Q: The target is sulfite reductase from Desulfobacter sp., possibly a single domain of it: MPEVEFGGESFTVDEDGFIDSYDNWSDNWVNHVKGVEGIEELTDEHRLVIKILQEYYEKNGIAPMVRVLCKVTGFKLKHIYELFPSGPGKGACKMAGLPKPTGCV

The starting minibinder is: SEEARMKADYRELHRMLKDLHADMKKNGGKLSPMMKMMFGMLTARFESLLAKYPEYDDSPESMAVMLIIEDIEDENNQ

Co-folded model of the target and the binder:
């Protein structure tokens, strides 16, 4: 199984770089994904997206639909792509420690 | 296959929205009353496709449709 190390912490990831368990999520994971995405600085807008994703996932066991994420954050999809270049799934969900999107459940 | 049907449905909708967007640009960047009616029909169809293919709401195809809808709305409000 592939592993990634950042900040002295080791993470098991899948073939697409998603963390193997949400419970292993940490600030080091966020900074690892920040580097992979080429994000210069994490802003309060990035943190809002992450918070909403995590809260929804903790309540429902799945990631929110993209449309729901946009509605709750108040951000347009194009703005989410500005924040996370790989988009809401491969960018934001990955940074939030959510499982790889397989589509809506 | 369901994935093939999903891609075909979203790509057709995307093409229709691109055509409407081009017509909007020819109309000085504004939606005429007829264009607004068509836009409403196309956005309703998008909602229908989201319901028909709930597991594909994060697909590149559905996101392309959502992005062009956003563009049309933003430009009409300028």
């Amino acid at each position: 199984m592939p592993e990634v190390e950042f900040g002295g912490e080791s993470f098991t990831v899948d073939e697409d770089g998603f963390i193997d368990s949400y419970d292993n999520w940490s600030d080091n994971w966020v900074n690892h994904v920040k580097g992979v995405e080429g994000i210069e600085e994490l802003t309060d807008e990035h943190r809002l997206v992450i918070k909403i994703l995590q809260e929804y996932y903790e309540k429902n066991g799945i990631a929110p639909m993209v449309r729901v994420l946009c509605k709750v954050t108040g951000f347009k999809l194009k703005h989410i792509y500005e924040l996370f270049p790989s988009g809401p799934g491969k960018g934001a969900c990955k940074m939030a420690g959510l499982p790889k999107p397989t589509g809506c459940v | 296959s369901e994935e093939a049907r999903m891609k075909a449905d979203y790509r057709e909708l995307h093409r229709m929205l691109k055509d409407l967007h081009a017509d909007m640009k020819k109309n000085g960047g504004k939606l005429s009353p007829m264009m607004k009616m068509m836009f409403g029909m196309l956005t309703a169809r998008f909602e229908s496709l989201l319901a028909k293919y709930p597991e594909y709401d994060d697909s590149p195809e559905s996101m392309a449709v959502m992005l062009i809808i956003e563009d049309i709305e933003d430009e009409n409000n300028q």

A: All structures and binding outcomes here are predictions from modelled complexes, not measurements.

Q: Should the binder mutations E55A and M63L give worse predicted binding than the start?

A: No, predicted binding is better, and this becomes the template. In helix 3, binder M63 lay against target L77, Y81 and P88; the branched leucine keeps L77 and picks up V66. In the preceding loop, alanine only grazes target G103, where glutamate packed. A snugger hydrophobic fit is plausible, but neither mutation is tested alone.

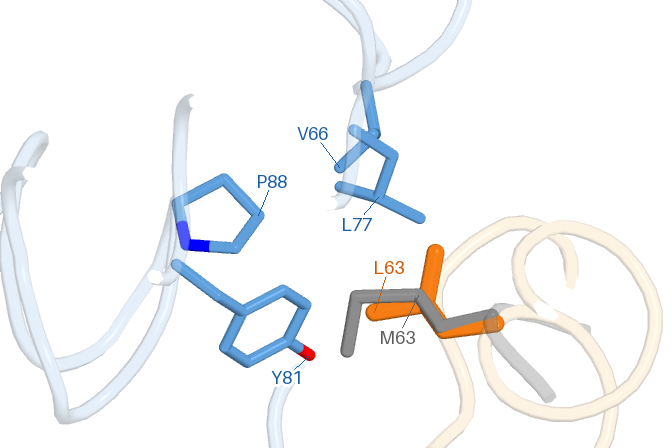
M63L beside target V66, L77, Y81 and P88, with the old side chain gray, the new one orange and target residues blue. The close-ups each come from a single predicted structure, whose polar contacts are dashed; some don't hold up in repeat predictions, and the text doesn't count them.

Q: Is M66D a predicted gain in affinity?

A: No, predicted affinity falls, so the template stays. Binder M66, in helix 3, rests on target V66, R67 and L77, while aspartate reaches only L77. A short, charged side chain probably suits this largely hydrophobic patch poorly.

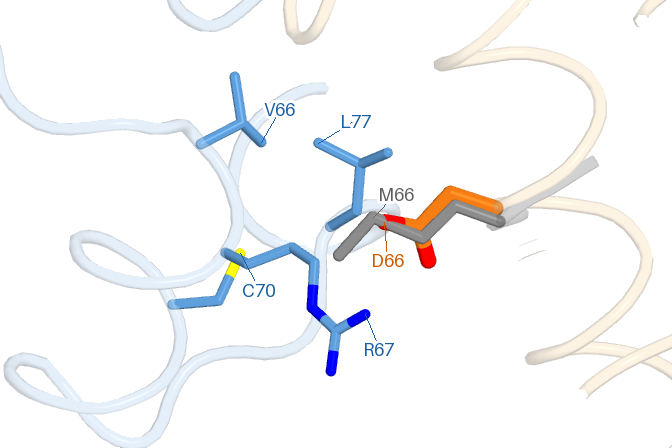
M66D with target V66, R67, C70 and L77.

Q: Going by the predictions, would I regret ordering P60I?

A: Not really; modelled binding is about the same, and the mutation is not kept. Early in helix 3, proline and isoleucine both offer a nonpolar surface to target V105.

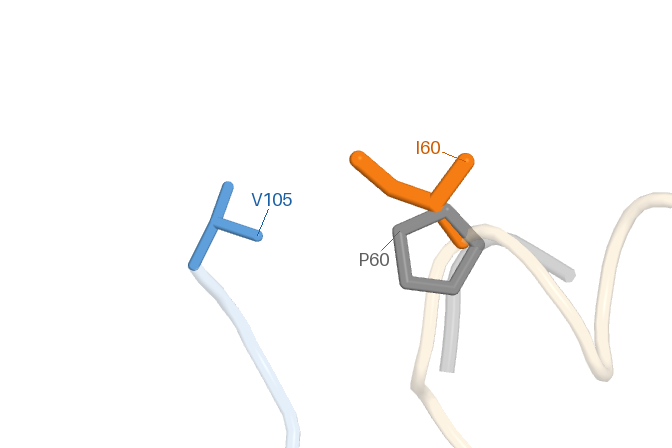
P60I next to target V105.

Q: Would one anticipate weaker predicted binding from L50F, L67F, E70A and D74N together?

A: Yes, it is predicted to be far weaker, with no reliable docked arrangement to inspect. In the template, binder L50 touches target R67, and L67 sits against target L77, K78 and Y81. Binder E70 hydrogen-bonds to the backbone of target L77 and K78, and D74 forms salt bridges with target K76 and K78. Losing those acids could be costly, though the phenylalanines may share the blame.

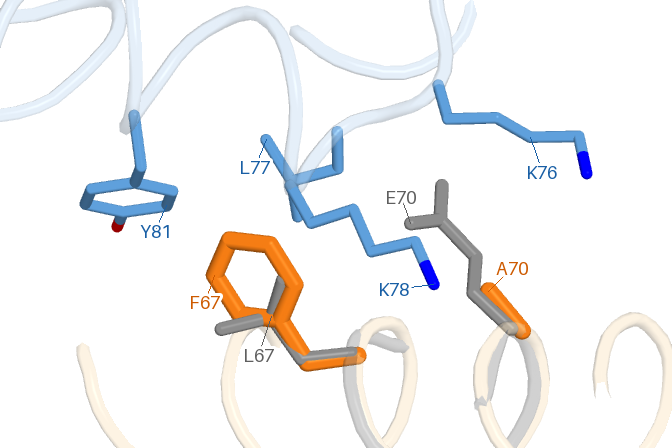
E70A and L67F laid onto the template's pose, with target K76, L77, K78 and Y81.

Q: Do D57G, L63R, M66A and E70R weaken or strengthen predicted binding?

A: They weaken it greatly, and the binder cannot be placed with confidence. Binder D57 had touched target M65, while L63, M66 and E70 all met target L77. Removing hydrophobic side chains and bringing arginines toward target lysines both look unfavorable, but the effects cannot be separated.

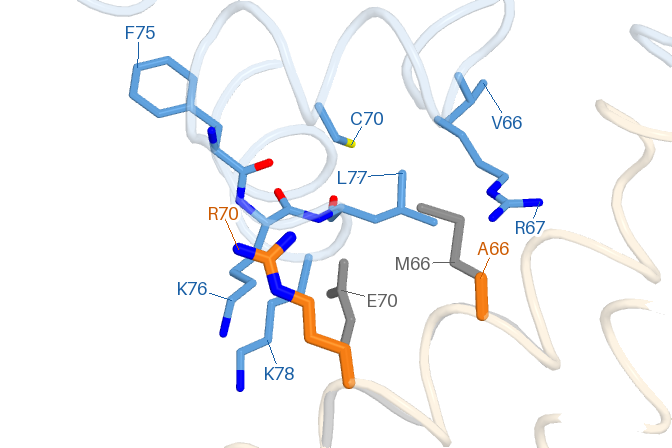
M66A and E70R laid onto the template's pose, near target V66, R67, C70, K76, L77 and K78.

Q: True or false: L50T, L63Y and E70D would favor binding in the model.

A: False; predicted binding is far worse, and the pose is uncertain. Tyrosine may crowd the space binder L63 fills by target V66 and L77, aspartate may fall short of the backbone E70 reaches, and threonine offers target R67 less nonpolar surface. These remain guesses.

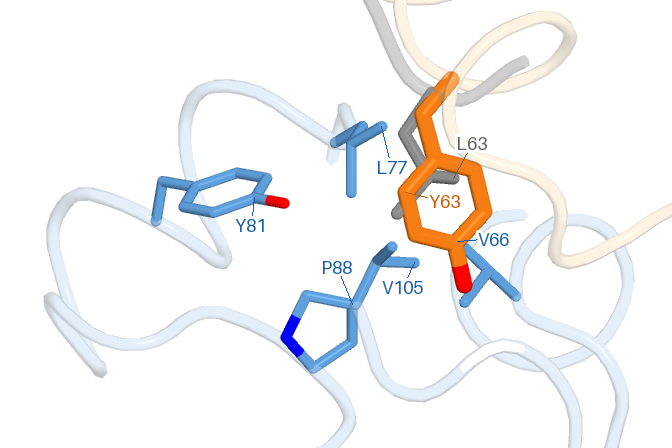
L63Y among target V66, L77, Y81, P88 and V105.

Q: Should E3R, L50E and S62M be expected to bind worse than the template?

A: No, the variant is expected to bind better, and all three are carried forward. In helix 2, binder position 50 trades nonpolar contact with target R67 for a salt bridge, while binder E47 loses its own bridge to that arginine. Binder R3 and M62 newly brush target V105 and R67, respectively. The new charge pairing is a plausible contributor, though it is not isolated.

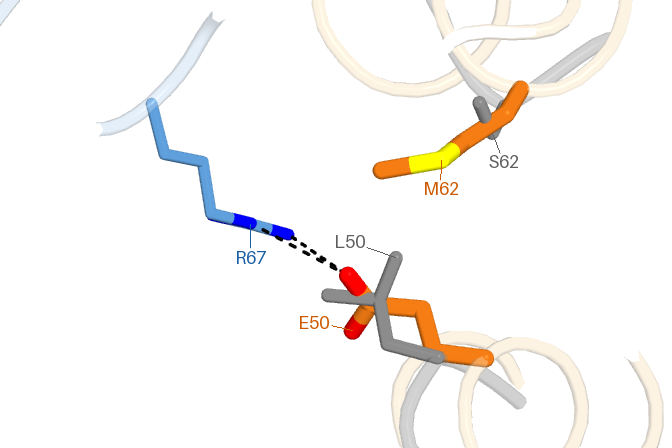
L50E and S62M around target R67.

Q: Does the pair A55K and D74Y raise predicted affinity?

A: No, it lowers it sharply and leaves no dependable pose. Binder A55 only skimmed target G103, whereas D74 paired with target K76 and K78. Tyrosine cannot make those salt bridges, which may explain the loss, though the added lysine could matter too.

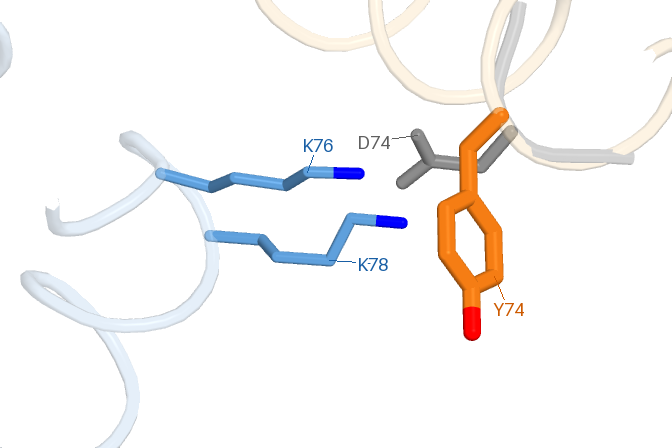
D74Y laid onto the template's pose, with target K76 and K78.

Q: Is D58Q something I'd regret ordering, on predicted binding?

A: No, modelled binding improves, making this the template. In the binder's loop, aspartate touched target M65 and V66 and hydrogen-bonded to the V66 backbone. Glutamine lies against V66, P88 and P101 and bonds to the G89 backbone. Binder D57 takes over the V66 bond, and A55 gains backbone hydrogen bonds with target T102 and G103. The extra reach seems to seat the whole loop better.

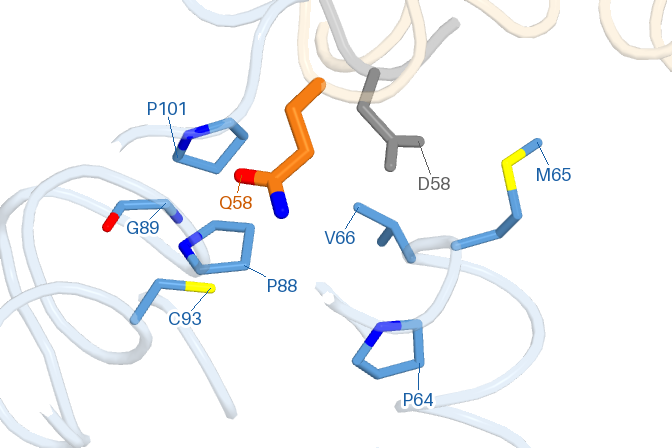
D58Q with target M65, V66, P88, G89 and P101.

Q: Would one anticipate weaker modelled binding with R3K, F46Y, E47M and Q58E?

A: No, comparable binding is predicted, and the template stands. Binder E58 keeps the glutamine's contacts and adds target C104, suggesting that length matters more than charge here. Binder M47 leans on target R67, Y46 loses a faint contact with it, and K3 still just grazes target V105.

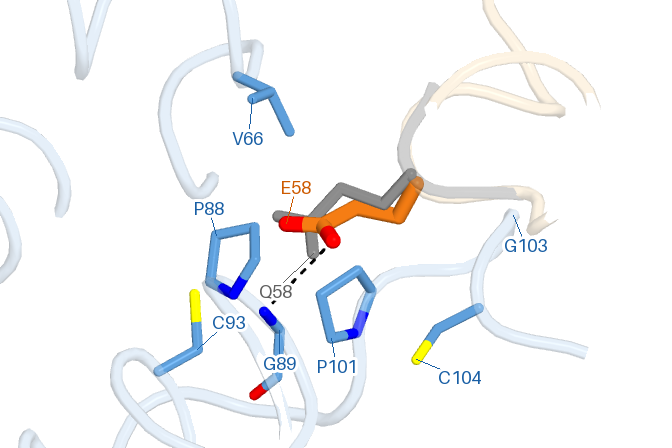
Q58E with target V66, P88, G89, P101 and C104.

Q: Do Q58E, L63D, L67P and D71N strengthen or weaken modelled binding?

A: They weaken it severely, with no trustworthy pose. Q58E was tolerated in the previous step, so suspicion falls on the others. Aspartate puts charge where binder L63 met target V66 and L77, proline may distort helix 3, and asparagine cannot keep binder D71's salt bridge with target K78.

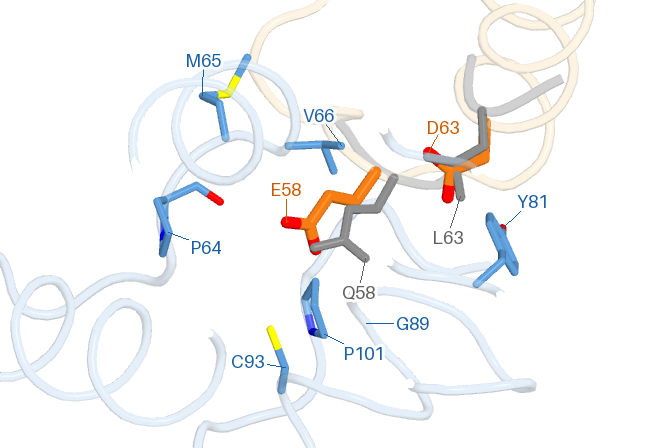
Q58E and L63D laid onto the template's pose, near target M65, V66, Y81, G89 and P101.

Q: True or false: R45W would favor predicted binding.

A: False; it is essentially unchanged, and the mutation is dropped. At this helix 2 position, neither side chain makes lasting contact with the target.

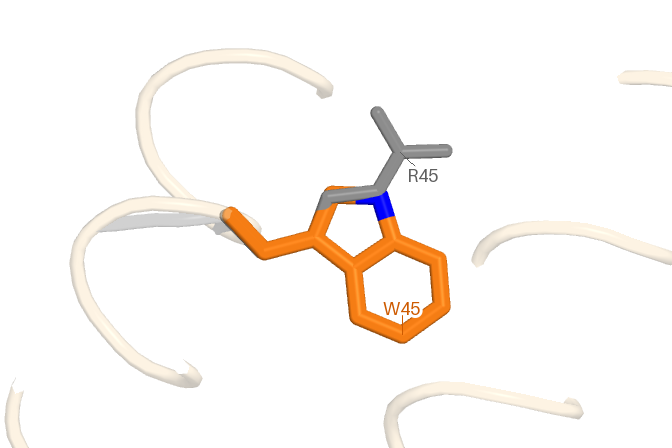
R45W, with no target residue close enough to be drawn.

Q: Should Y56W with L67D be predicted to bind worse than the template?

A: Yes, far worse, and the binder shifts. Its loop residue 56, which had skimmed target G103, now lies against K90, K100 and P101, but D67 loses the leucine's hold on target L77, K78 and Y81. Binder E50's salt bridge and A55's backbone bonds also go. Either the lost leucine or the bulky tryptophan could drive the move.

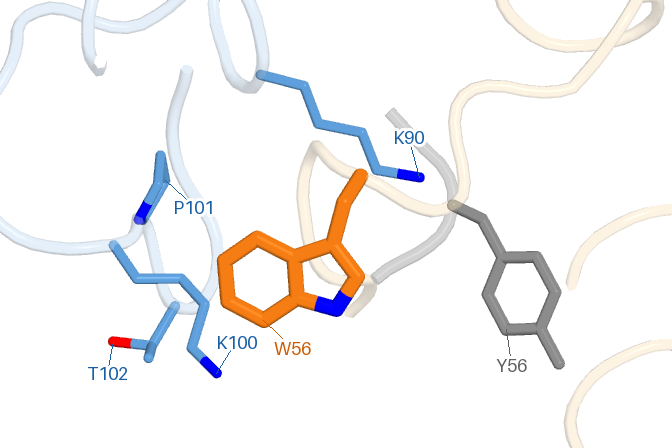
Y56W with the old binder laid onto the new pose, beside target K90, K100, P101 and T102.

Q: Do M37K, A55E, I68L and N76H add up to a predicted affinity gain?

A: Yes, predicted affinity improves, and all four enter the template. Binder position 55 returns to glutamate and keeps its backbone bonds to target T102 and G103. The other three make no regular target contact before or after. Binder E47 settles against target R67, but the contacts do not really explain the gain.

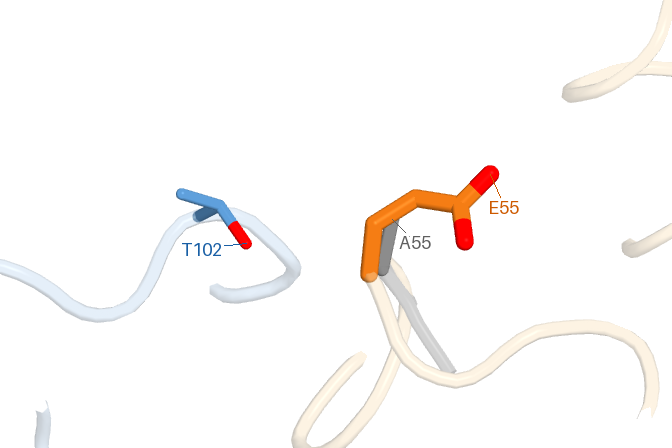
A55E next to target T102.

Q: Would the predictions make me regret ordering M66R?

A: Probably; modelled binding gets far worse, so it is discarded. Binder M66 nestled among target V66, R67, C70 and L77, while arginine keeps no stable contact. The pose moves, and binder Q58 lets go of target V66 and P88. With aspartate also unfavorable, this site appears to want a hydrophobic side chain rather than either charge.

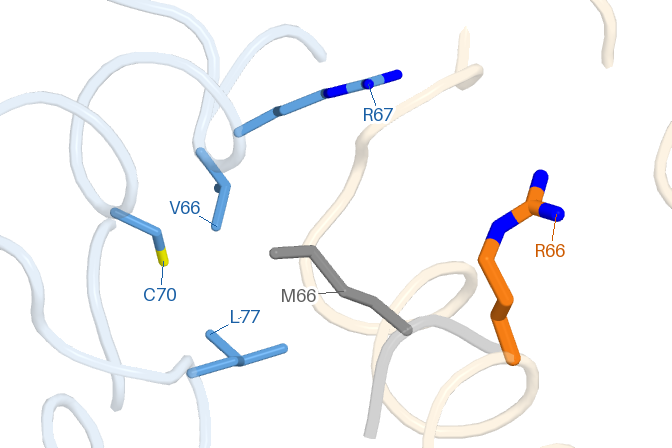
M66R with target V66, R67, C70 and L77.

Q: Would one anticipate weaker predicted binding from D57N, Q58F, D71E and I72M?

A: Yes, it is predicted to be much weaker, with the binder's placement unresolved. Phenylalanine cannot make binder Q58's side-chain hydrogen bond to target G89. The subtler changes may disturb binder D57's bond to target V66 or D71's pairing with target K78, while binder I72 had no regular target contact. No single cause is established.

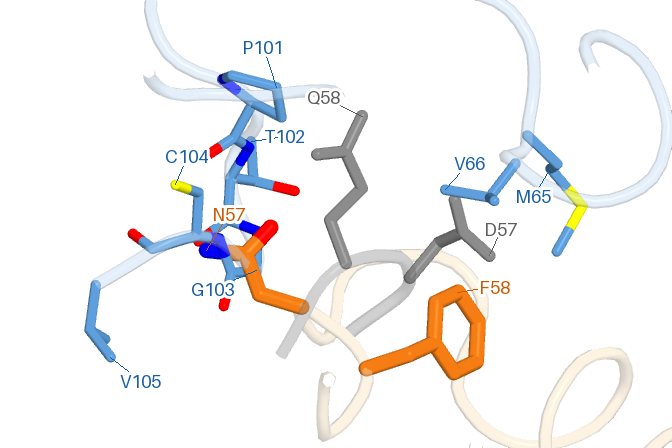
Q58F and D57N laid onto the template's pose, near target M65, V66, P101, T102 and G103.

Q: Which design is best overall?

A: The template formed by adding M37K, A55E, I68L and N76H. It also carries E3R, L50E, D58Q, S62M and M63L, has a confidently modelled interface, and is predicted to bind far better than the start: SERARMKADYRELHRMLKDLHADMKKNGGKLSPMMKKMFGMLTARFESLEAKYPEYDQSPEMLAVMLLIEDIEDEHNQ

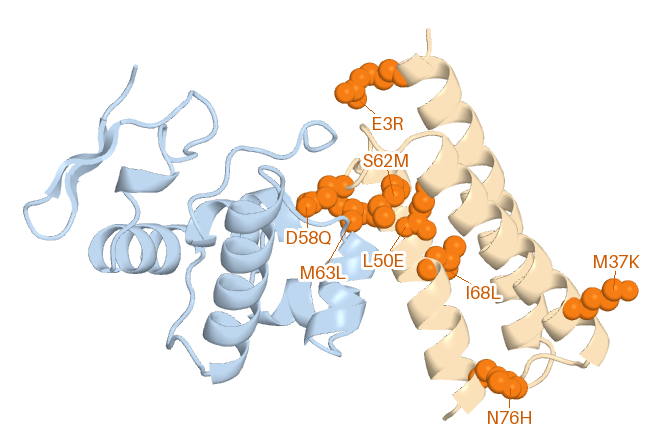
The final complex, with the target pale blue, the binder pale orange and side chains that differ from the start as orange spheres.

Q: What does this target want from a binder?

A: The predictions favor a hydrophobic stripe on helix 3, with binder L63, M66 and L67 covering target V66, C70, L77 and Y81. Acids flank it: binder E47 and E50 pair with target R67, D71 and D74 meet the target's K76 and K78 patch, and E70 bonds to the target backbone there. In the loop, they favor a long polar side chain at binder position 58 reaching target G89, supported by hydrogen bonds from D57 and the backbone of residue 55.

They argue against charge at binder position 66. Charged or aromatic replacements at 63 and 67, and changes to the helix 3 acids, also look risky, though these were only tried alongside other mutations.